# Fitting a minibinder to the loops of a TlpA reductase

How do you grip a surface that is part oil and part charge? On this TlpA disulfide reductase family protein from Mycobacteriales, the site is made mostly of loops, where hydrophobic side chains lie among arginines and backbone groups. A binder has to cover the former without leaving the latter short of polar partners.

The target sequence: MPTLSGVMARCLGSSQPVDVGAAVAGAPTLLNLWASWCAPCREEMPVLDAYTDTPGAVRVIGVDVRDRPSSAAALVRDLNIGYPSFTDADAVAGALRAPQLLPLSYLVDTDGSVRRLPMQVLRDVDEVTETVAAALGERQRP

The starting 82-residue minibinder: NDEEVREYLKFMIKEWKYDFEKYKEKRKKLSSKEKLEKLRKFYKLSFENQLEIVLELREEYPSVDHSEAIELLEKYIKILEN

Computed backbone of the complex, before any changes:
Amino acid sequence: MPTLSGVMARCLGSSQPVDVGAAVAGAPTLLNLWASWCAPCREEMPVLDAYTDTPGAVRVIGVDVRDRPSSAAALVRDLNIGYPSFTDADAVAGALRAPQLLPLSYLVDTDGSVRRLPMQVLRDVDEVTETVAAALGERQRP
Amino acid sequence: NDEEVREYLKFMIKEWKYDFEKYKEKRKKLSSKEKLEKLRKFYKLSFENQLEIVLELREEYPSVDHSEAIELLEKYIKILEN
Repeated sequence: MPTLSGVMARCLGSSQPVDVGAAVAGAPTLLNLWASWCAPCREEMPVLDAYTDTPGAVRVIGVDVRDRPSSAAALVRDLNIGYPSFTDADAVAGALRAPQLLPLSYLVDTDGSVRRLPMQVLRDVDEVTETVAAALGERQRP
Repeated sequence: NDEEVREYLKFMIKEWKYDFEKYKEKRKKLSSKEKLEKLRKFYKLSFENQLEIVLELREEYPSVDHSEAIELLEKYIKILEN
């Protein structure tokens, strides 16, 4: 099982690195891998932003990979995304043992377990809600 | 594993076709040479990075047929050259 403790990454708009394990601790977290050049990623991001406003939504953090930080910051501004992202975050992708496929999302549960969500483009909030609930239900409903 | 790669490629071929249709739709709404060039360059870069990923997948999963994906991406990149 991959571990995120001790993995260091910077958030967009910050020069201060943070421990990724600490950042995802305490609550279930959806990690969404993306790049500014990735057209389907651009479709998902506003949907994920809207999802974060729903009751019971899990924490969402983006992981910008295979990208330039300036391009990533520009896209976040252009799409008016409110949730945070790690930038230049190859270390996070490596720790997740993420394949070279975009977009991908992972669910990190409070016990540190990591599940990859199905390979799909998330096109509406209900899809995000259902996919997250299914992943948590497999863990939390023995 | 091979089956997950096959499912990804099949799914992404549909998504790349959708992306190219979006490019064509957006292109029709623009008249500025500068804006048309910017749009063309964005989609070209997007498909080029996707091709790089598929080529890396082919090296890692050589038993999977990548030819349809590669041919489609190369076609779109060629159209977007000029």

All structures and outcomes here come from computational prediction, not measurement. The binder meets the target with helices 1 and 2. Mutations are always in the binder, and each variant is compared with the parent sequence, the best design up to that point.

## 1. Gln50→Glu and Leu57→Met

On helix 2, Gln50 rests against the target's Trp37, and Leu57 against its Leu101. Is predicted binding preserved in this variant? Yes, essentially, and the parent stays.

Glu50 still meets Trp37, while Met57 only grazes Leu101. The binder's Lys26 gains a salt bridge to the target's Glu43, and binder Asp19 no longer sits near that like charge, but no net benefit follows.

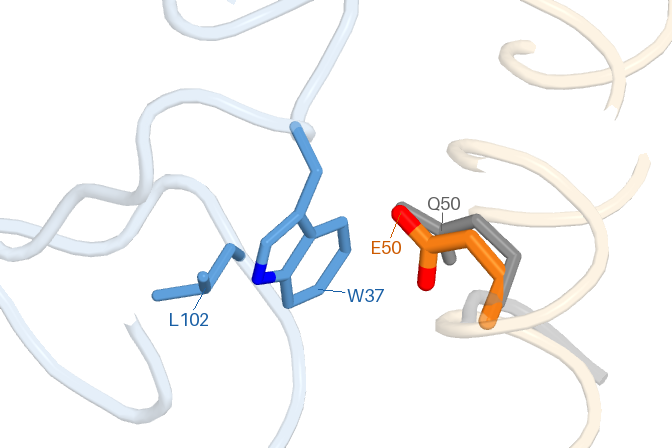
Gln50→Glu beside Trp37 and Leu102, with the old side chain gray, the new one orange and target residues blue. These views use one predicted model apiece and draw its polar contacts as dashes; the text goes by what most predictions agree on, which may be fewer bonds.

## 2. Gln50→Glu

Does changing only Gln50, the neighbor of the target's Trp37, improve predicted binding? Yes, and Glu50 is carried forward.

It packs on Trp37 just as glutamine did, so the contacts don't explain the gain. The comparison suggests that Met57 offset it in the previous variant.

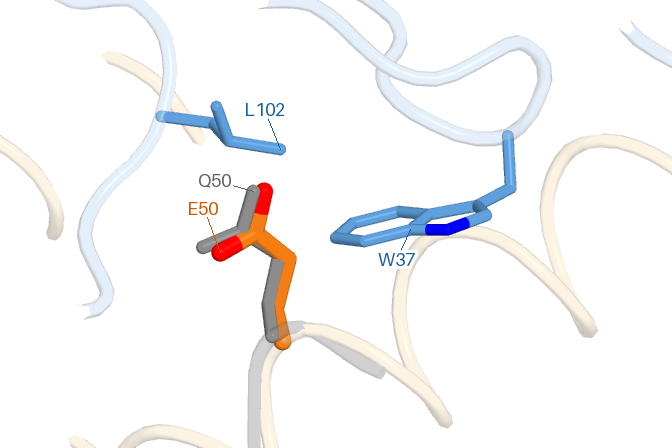
Gln50→Glu with the target's Trp37 and Leu102.

## 3. Phe42→Tyr and Glu56→Gln

In helix 2, Phe42 lies against the target's Trp37, Ala39 and Arg42, while Glu56 forms a salt bridge with its Arg66. Would this variant be expected to bind any differently? Yes, far more weakly.

No reliable bound structure emerges. Adding a hydroxyl to a packed ring and neutralizing a salt bridge could both hurt, and this pair cannot separate them.

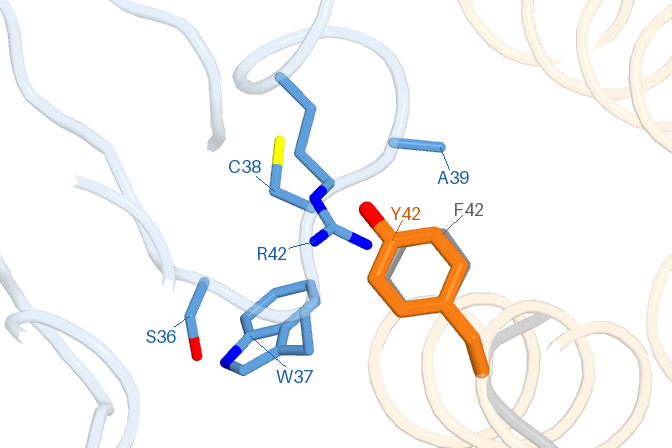
Phe42→Tyr overlaid on the parent's pose, near the target's Trp37, Ala39 and Arg42.

## 4. Phe42→Met and Ser46→Tyr

Ser46, a turn along from Phe42, hydrogen-bonds to the backbone of the target's Trp37. Does replacing both weaken or strengthen the modelled grip? It weakens it.

Tyr46 spreads over the target's Trp37 through Pro40 but loses the hydrogen bond, and Met42 keeps only the target's Arg42. Binder Glu50 also leaves Trp37. Broader coverage apparently cannot replace the original fit.

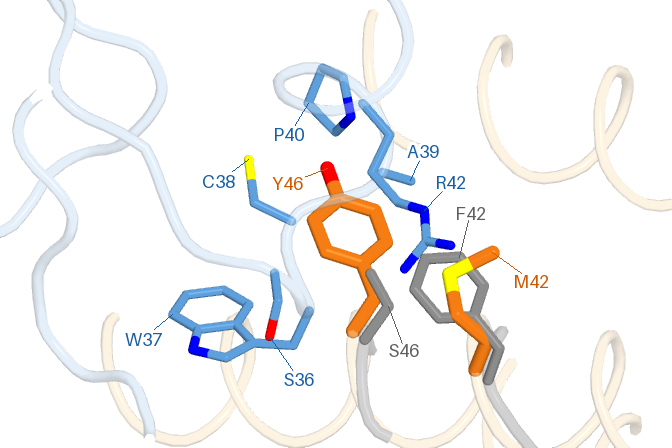
Ser46→Tyr and Phe42→Met beside the target's Ser36 through Pro40 and Arg42.

## 5. Phe42→Gln

How does replacing Phe42 alone, where it covers the target's Trp37, Ala39 and Arg42, change predicted affinity? It probably lowers it sharply.

The binder no longer has a dependable placement. A flexible, polar amide is likely a poor substitute for a flat hydrophobic ring against tryptophan.

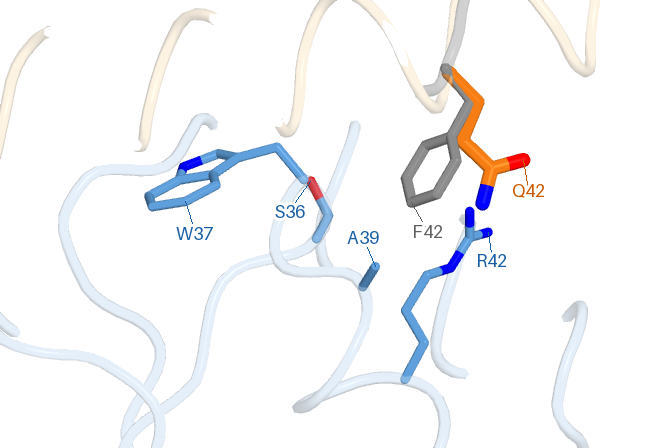
Phe42→Gln overlaid on the parent's pose, near the target's Trp37, Ala39 and Arg42.

## 6. Tyr8→Trp

Tyr8, on helix 1, packs against the target's Leu101 and Met119. Is the computed effect of tryptophan enhancing, neutral or detrimental? Strongly detrimental.

Trp8 touches the same two residues, so no lost partner accounts for this. The larger ring may simply fit the space badly.

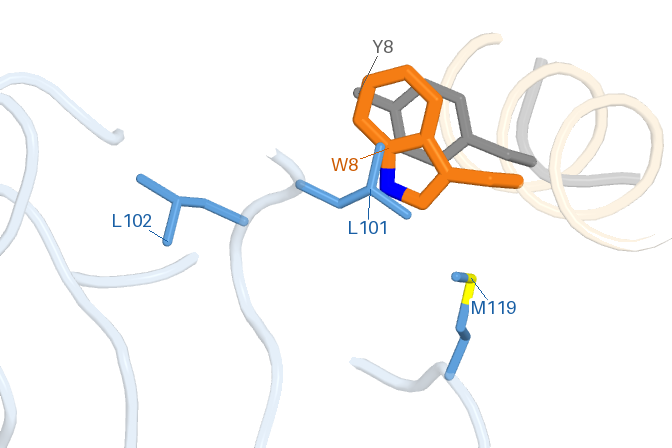
Tyr8→Trp with the target's Leu101, Leu102 and Met119.

## 7. Met12→Lys

Met12, on helix 1, only brushes the target's Leu102. Is predicted binding preserved with lysine? Preserved and improved, so Lys12 joins the parent sequence.

Lysine hydrogen-bonds to the Leu102 backbone, although binder Phe11 loses touch with the target's Val121. A long side chain tipped with a donor seems well suited to reaching a loop's carbonyls.

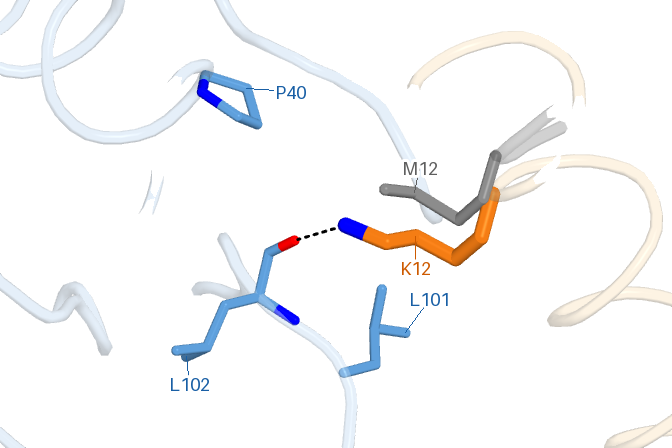
Met12→Lys with the target's Pro40, Leu101 and Leu102.

## 8. Phe42→Tyr and Asn49→Trp

Phe42 and Asn49 both contact the target's Trp37 from helix 2. Does this variant represent a predicted improvement? No, a severe regression.

The complex cannot be modelled with confidence. Crowding around Trp37 is plausible, but although Tyr42 has now appeared in two poor variants, it had company both times.

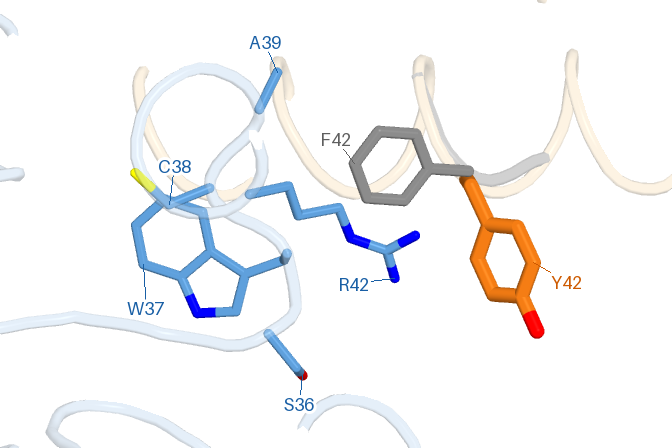
Phe42→Tyr overlaid on the parent's pose, near the target's Trp37, Ala39 and Arg42.

## 9. Ile53→Tyr

Ile53, on helix 2, nestles among the target's Trp37, Arg66 and Gln100. Would tyrosine change the expected binding? Yes, it would be much weaker.

Tyr53 keeps those neighbors and adds the target's Leu101 and Leu102. Touching more need not mean fitting better: the ring may be too bulky for a space that suits isoleucine.

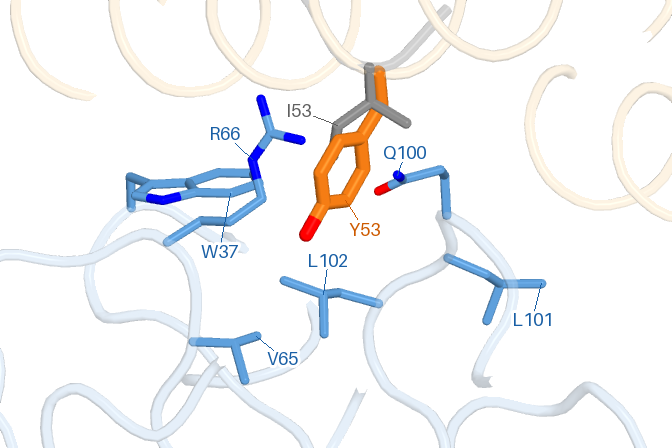
Ile53→Tyr among the target's Trp37, Arg66 and Gln100 through Leu102.

## 10. Phe11→Ala

Phe11, on helix 1, leans on the target's Met119 and Gln120. Does alanine weaken or strengthen the predicted hold? It weakens it greatly.

The binding arrangement becomes uncertain. A methyl group presumably cannot fill the space the ring occupied, which suggests that Phe11 is an anchor.

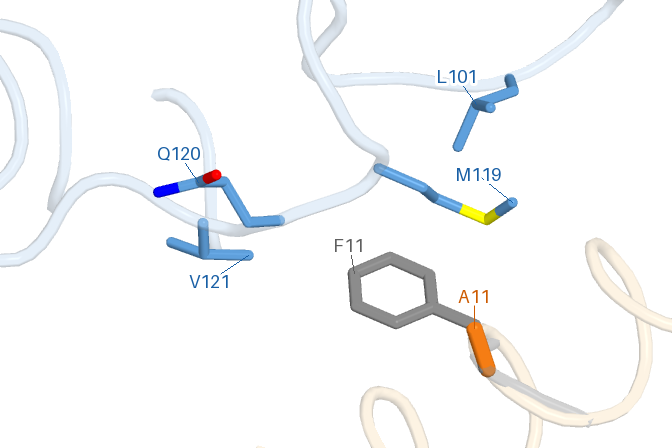
Phe11→Ala overlaid on the parent's pose, near the target's Leu101 and Met119 through Val121.

## 11. Glu4→Tyr

Near the start of helix 1, Glu4 forms a salt bridge with the target's Arg116. What does tyrosine do to computed affinity? It probably lowers it a great deal.

No convincing complex is predicted. Tyrosine cannot balance the arginine's charge, and its bulk may add to the trouble.

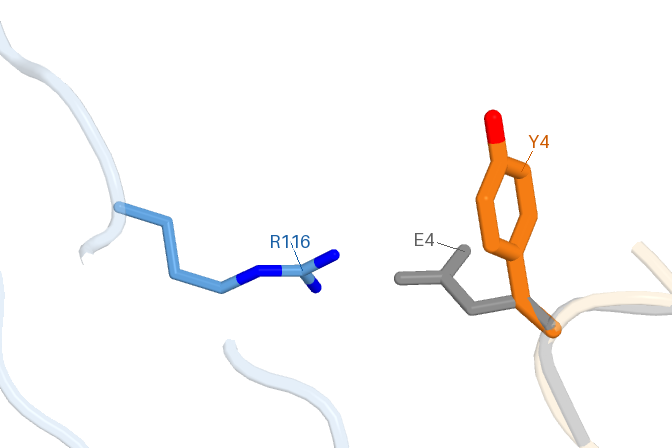
Glu4→Tyr overlaid on the parent's pose, beside the target's Arg116.

## 12. Asp19→Ser and Leu57→Met

Asp19, on helix 1, skims the target's Ala39 and Pro40, while Leu57 now packs against its Gln100. Is the pair's predicted effect enhancing, neutral or detrimental? Enhancing, and both mutations are kept.

Ser19 remains a glancing contact, and Met57 only just reaches Gln100. Removing an acid that started out near the target's Glu43 might help, but the contacts offer no clear explanation, and neither mutation was tried alone.

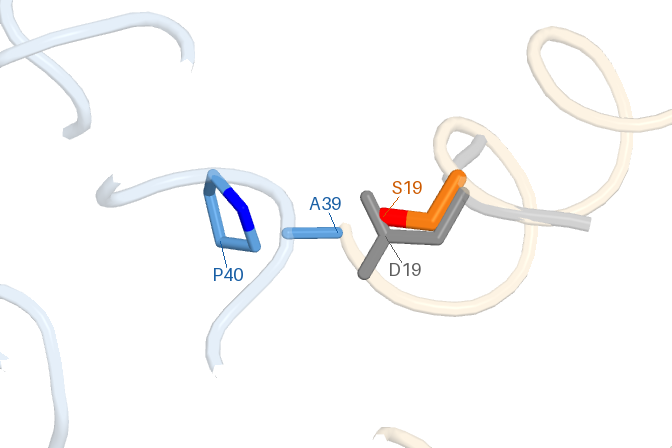
Asp19→Ser with the target's Ala39 and Pro40.

## 13. Glu7→Gly

Glu7, on helix 1, makes slight contact with the target's Met119. Is modelled binding preserved with glycine? Yes, essentially, so the parent is unchanged.

Gly7 has no lasting contact with the target. The glutamate evidently contributes little, since even a residue that tends to loosen helices is tolerated.

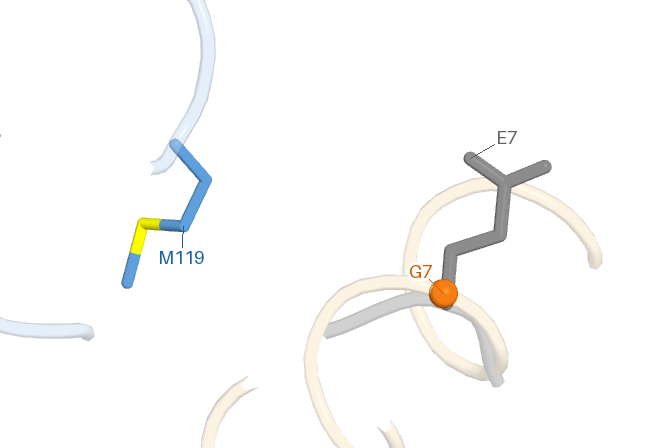
Glu7→Gly beside the target's Met119.

## 14. Phe11→Arg and Tyr18→Gln

On helix 1, Phe11 sits against the target's Met119 and Gln120, and Tyr18 against its Arg123. Is this variant a predicted improvement? No, a large step back.

The binder finds no trustworthy position. Losing the Phe11 ring could be enough, given the alanine result, so the effect of Gln18 remains unknown.

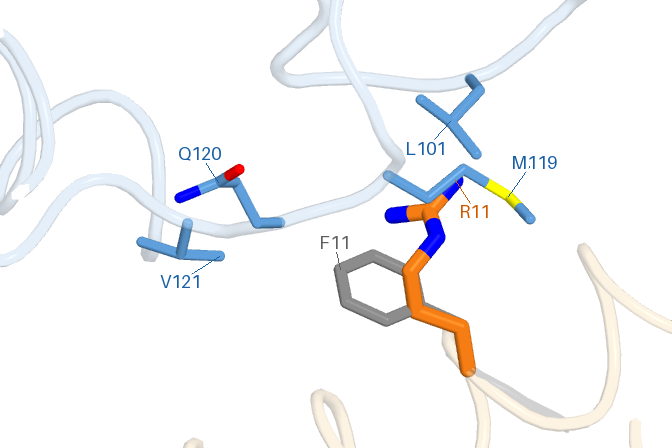
Phe11→Arg overlaid on the parent's pose, near the target's Leu101 and Met119 through Val121.

## 15. Glu56→Asn

Glu56 pairs with the target's Arg66. Would asparagine leave predicted binding any different? Yes, weaker.

Shorter and uncharged, Asn56 makes no persistent target contact, and binder Ile53 also loses Arg66. The salt bridge may both attract the arginine and hold it in place for packing.

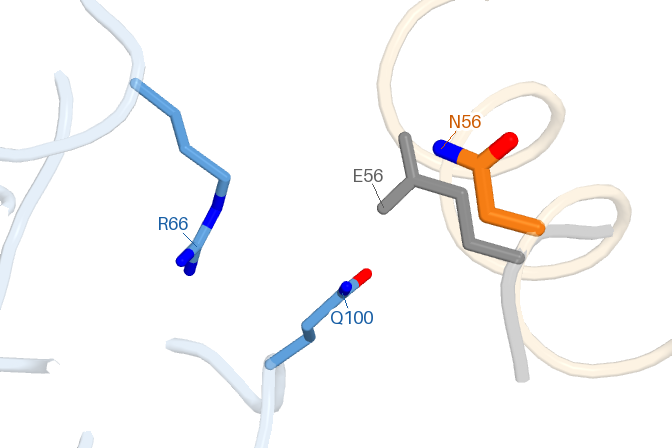
Glu56→Asn with the target's Arg66 and Gln100.

## 16. Tyr8→Ile and Tyr18→His

Tyr8 contacts the target's Leu101 and Met119, and Tyr18 its Arg123. Do these mutations weaken or strengthen the computed grip? They strengthen it greatly, and both enter the parent sequence.

Ile8 keeps both partners and adds the target's Pro99. His18 still packs on Arg123 and now hydrogen-bonds to it. Binder Lys12 switches its backbone bond from the target's Leu102 to Gln100, and binder Tyr43 meets the target's Ala39. A compact residue at position 8 may let the helix settle, consistent with tryptophan's poor showing, but either mutation could drive the gain.

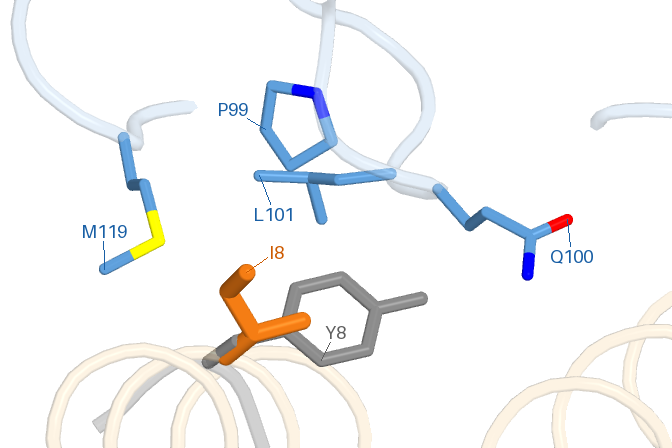
Tyr8→Ile among the target's Pro99, Gln100, Leu101 and Met119.

## 17. Leu45→Gly and Glu56→Tyr

On helix 2, Leu45 helps cover the target's Trp37, and Glu56 bridges to its Arg66. How does this pair change expected affinity? It probably lowers it substantially.

Gly45 loses contact, and Tyr56 trades the salt bridge for packing on the target's Gln100. The binder's Lys12 returns to the Leu102 backbone, and its Tyr43 leaves Ala39. Lost packing, lost charge pairing and a floppier helix could all contribute.

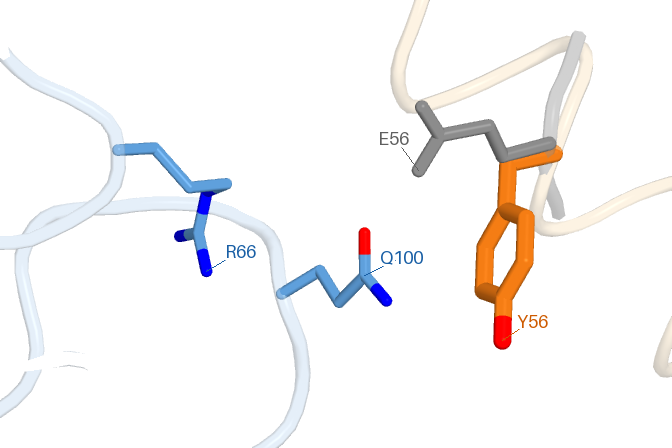
Glu56→Tyr with the target's Arg66 and Gln100.

## 18. Glu7→Ala and Asn49→Lys

Glu7 grazes the target's Met119, and Asn49 rests on its Trp37. Is the predicted effect enhancing, neutral or detrimental? Neutral, and the parent is retained.

Ala7 and Lys49 keep those same contacts. Lysine's flexible chain can probably lie along the tryptophan in asparagine's place.

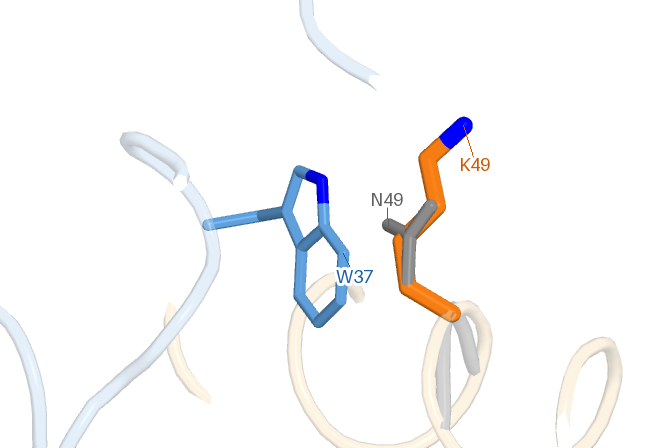
Asn49→Lys beside the target's Trp37.

## What this target wants from a binder

The best design is variant 16, which carries Tyr8→Ile, Met12→Lys, Tyr18→His, Asp19→Ser, Gln50→Glu and Leu57→Met. It has a confidently modelled interface and is predicted to bind far better than the start.

Its sequence: NDEEVREILKFKIKEWKHSFEKYKEKRKKLSSKEKLEKLRKFYKLSFENELEIVLEMREEYPSVDHSEAIELLEKYIKILEN

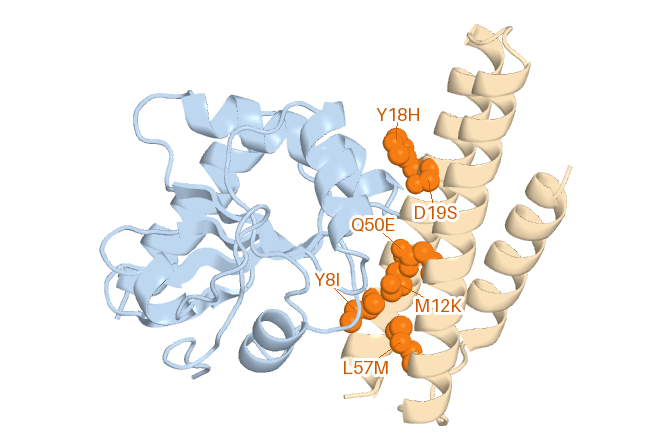
The final complex, with the target pale blue, the binder pale orange and mutated side chains as orange spheres.

The predictions favor two closely fitted hydrophobic patches. On helix 1, Phe11 and a compact Ile8 cover the target's Leu101 and Met119. On helix 2, Phe42, Leu45 and Ile53 gather around the target's Trp37, with Glu50 alongside and a small Ser46 bonding to its backbone.

Around these patches, they favor matched polar partners: acids at binder positions 4 and 56 for the target's Arg116 and Arg66, and lysine at 12 for the loop backbone. Binder Glu15 and His18 both engage the target's Arg123, though Glu15 was never varied and His18 arrived together with Ile8. Position 7 looks permissive, and 49 accepts lysine.

The predictions argue against giving up either anchoring phenylalanine, removing the acids at 4 or 56, or forcing oversized rings into positions 8 and 53, even when those rings touch more of the target.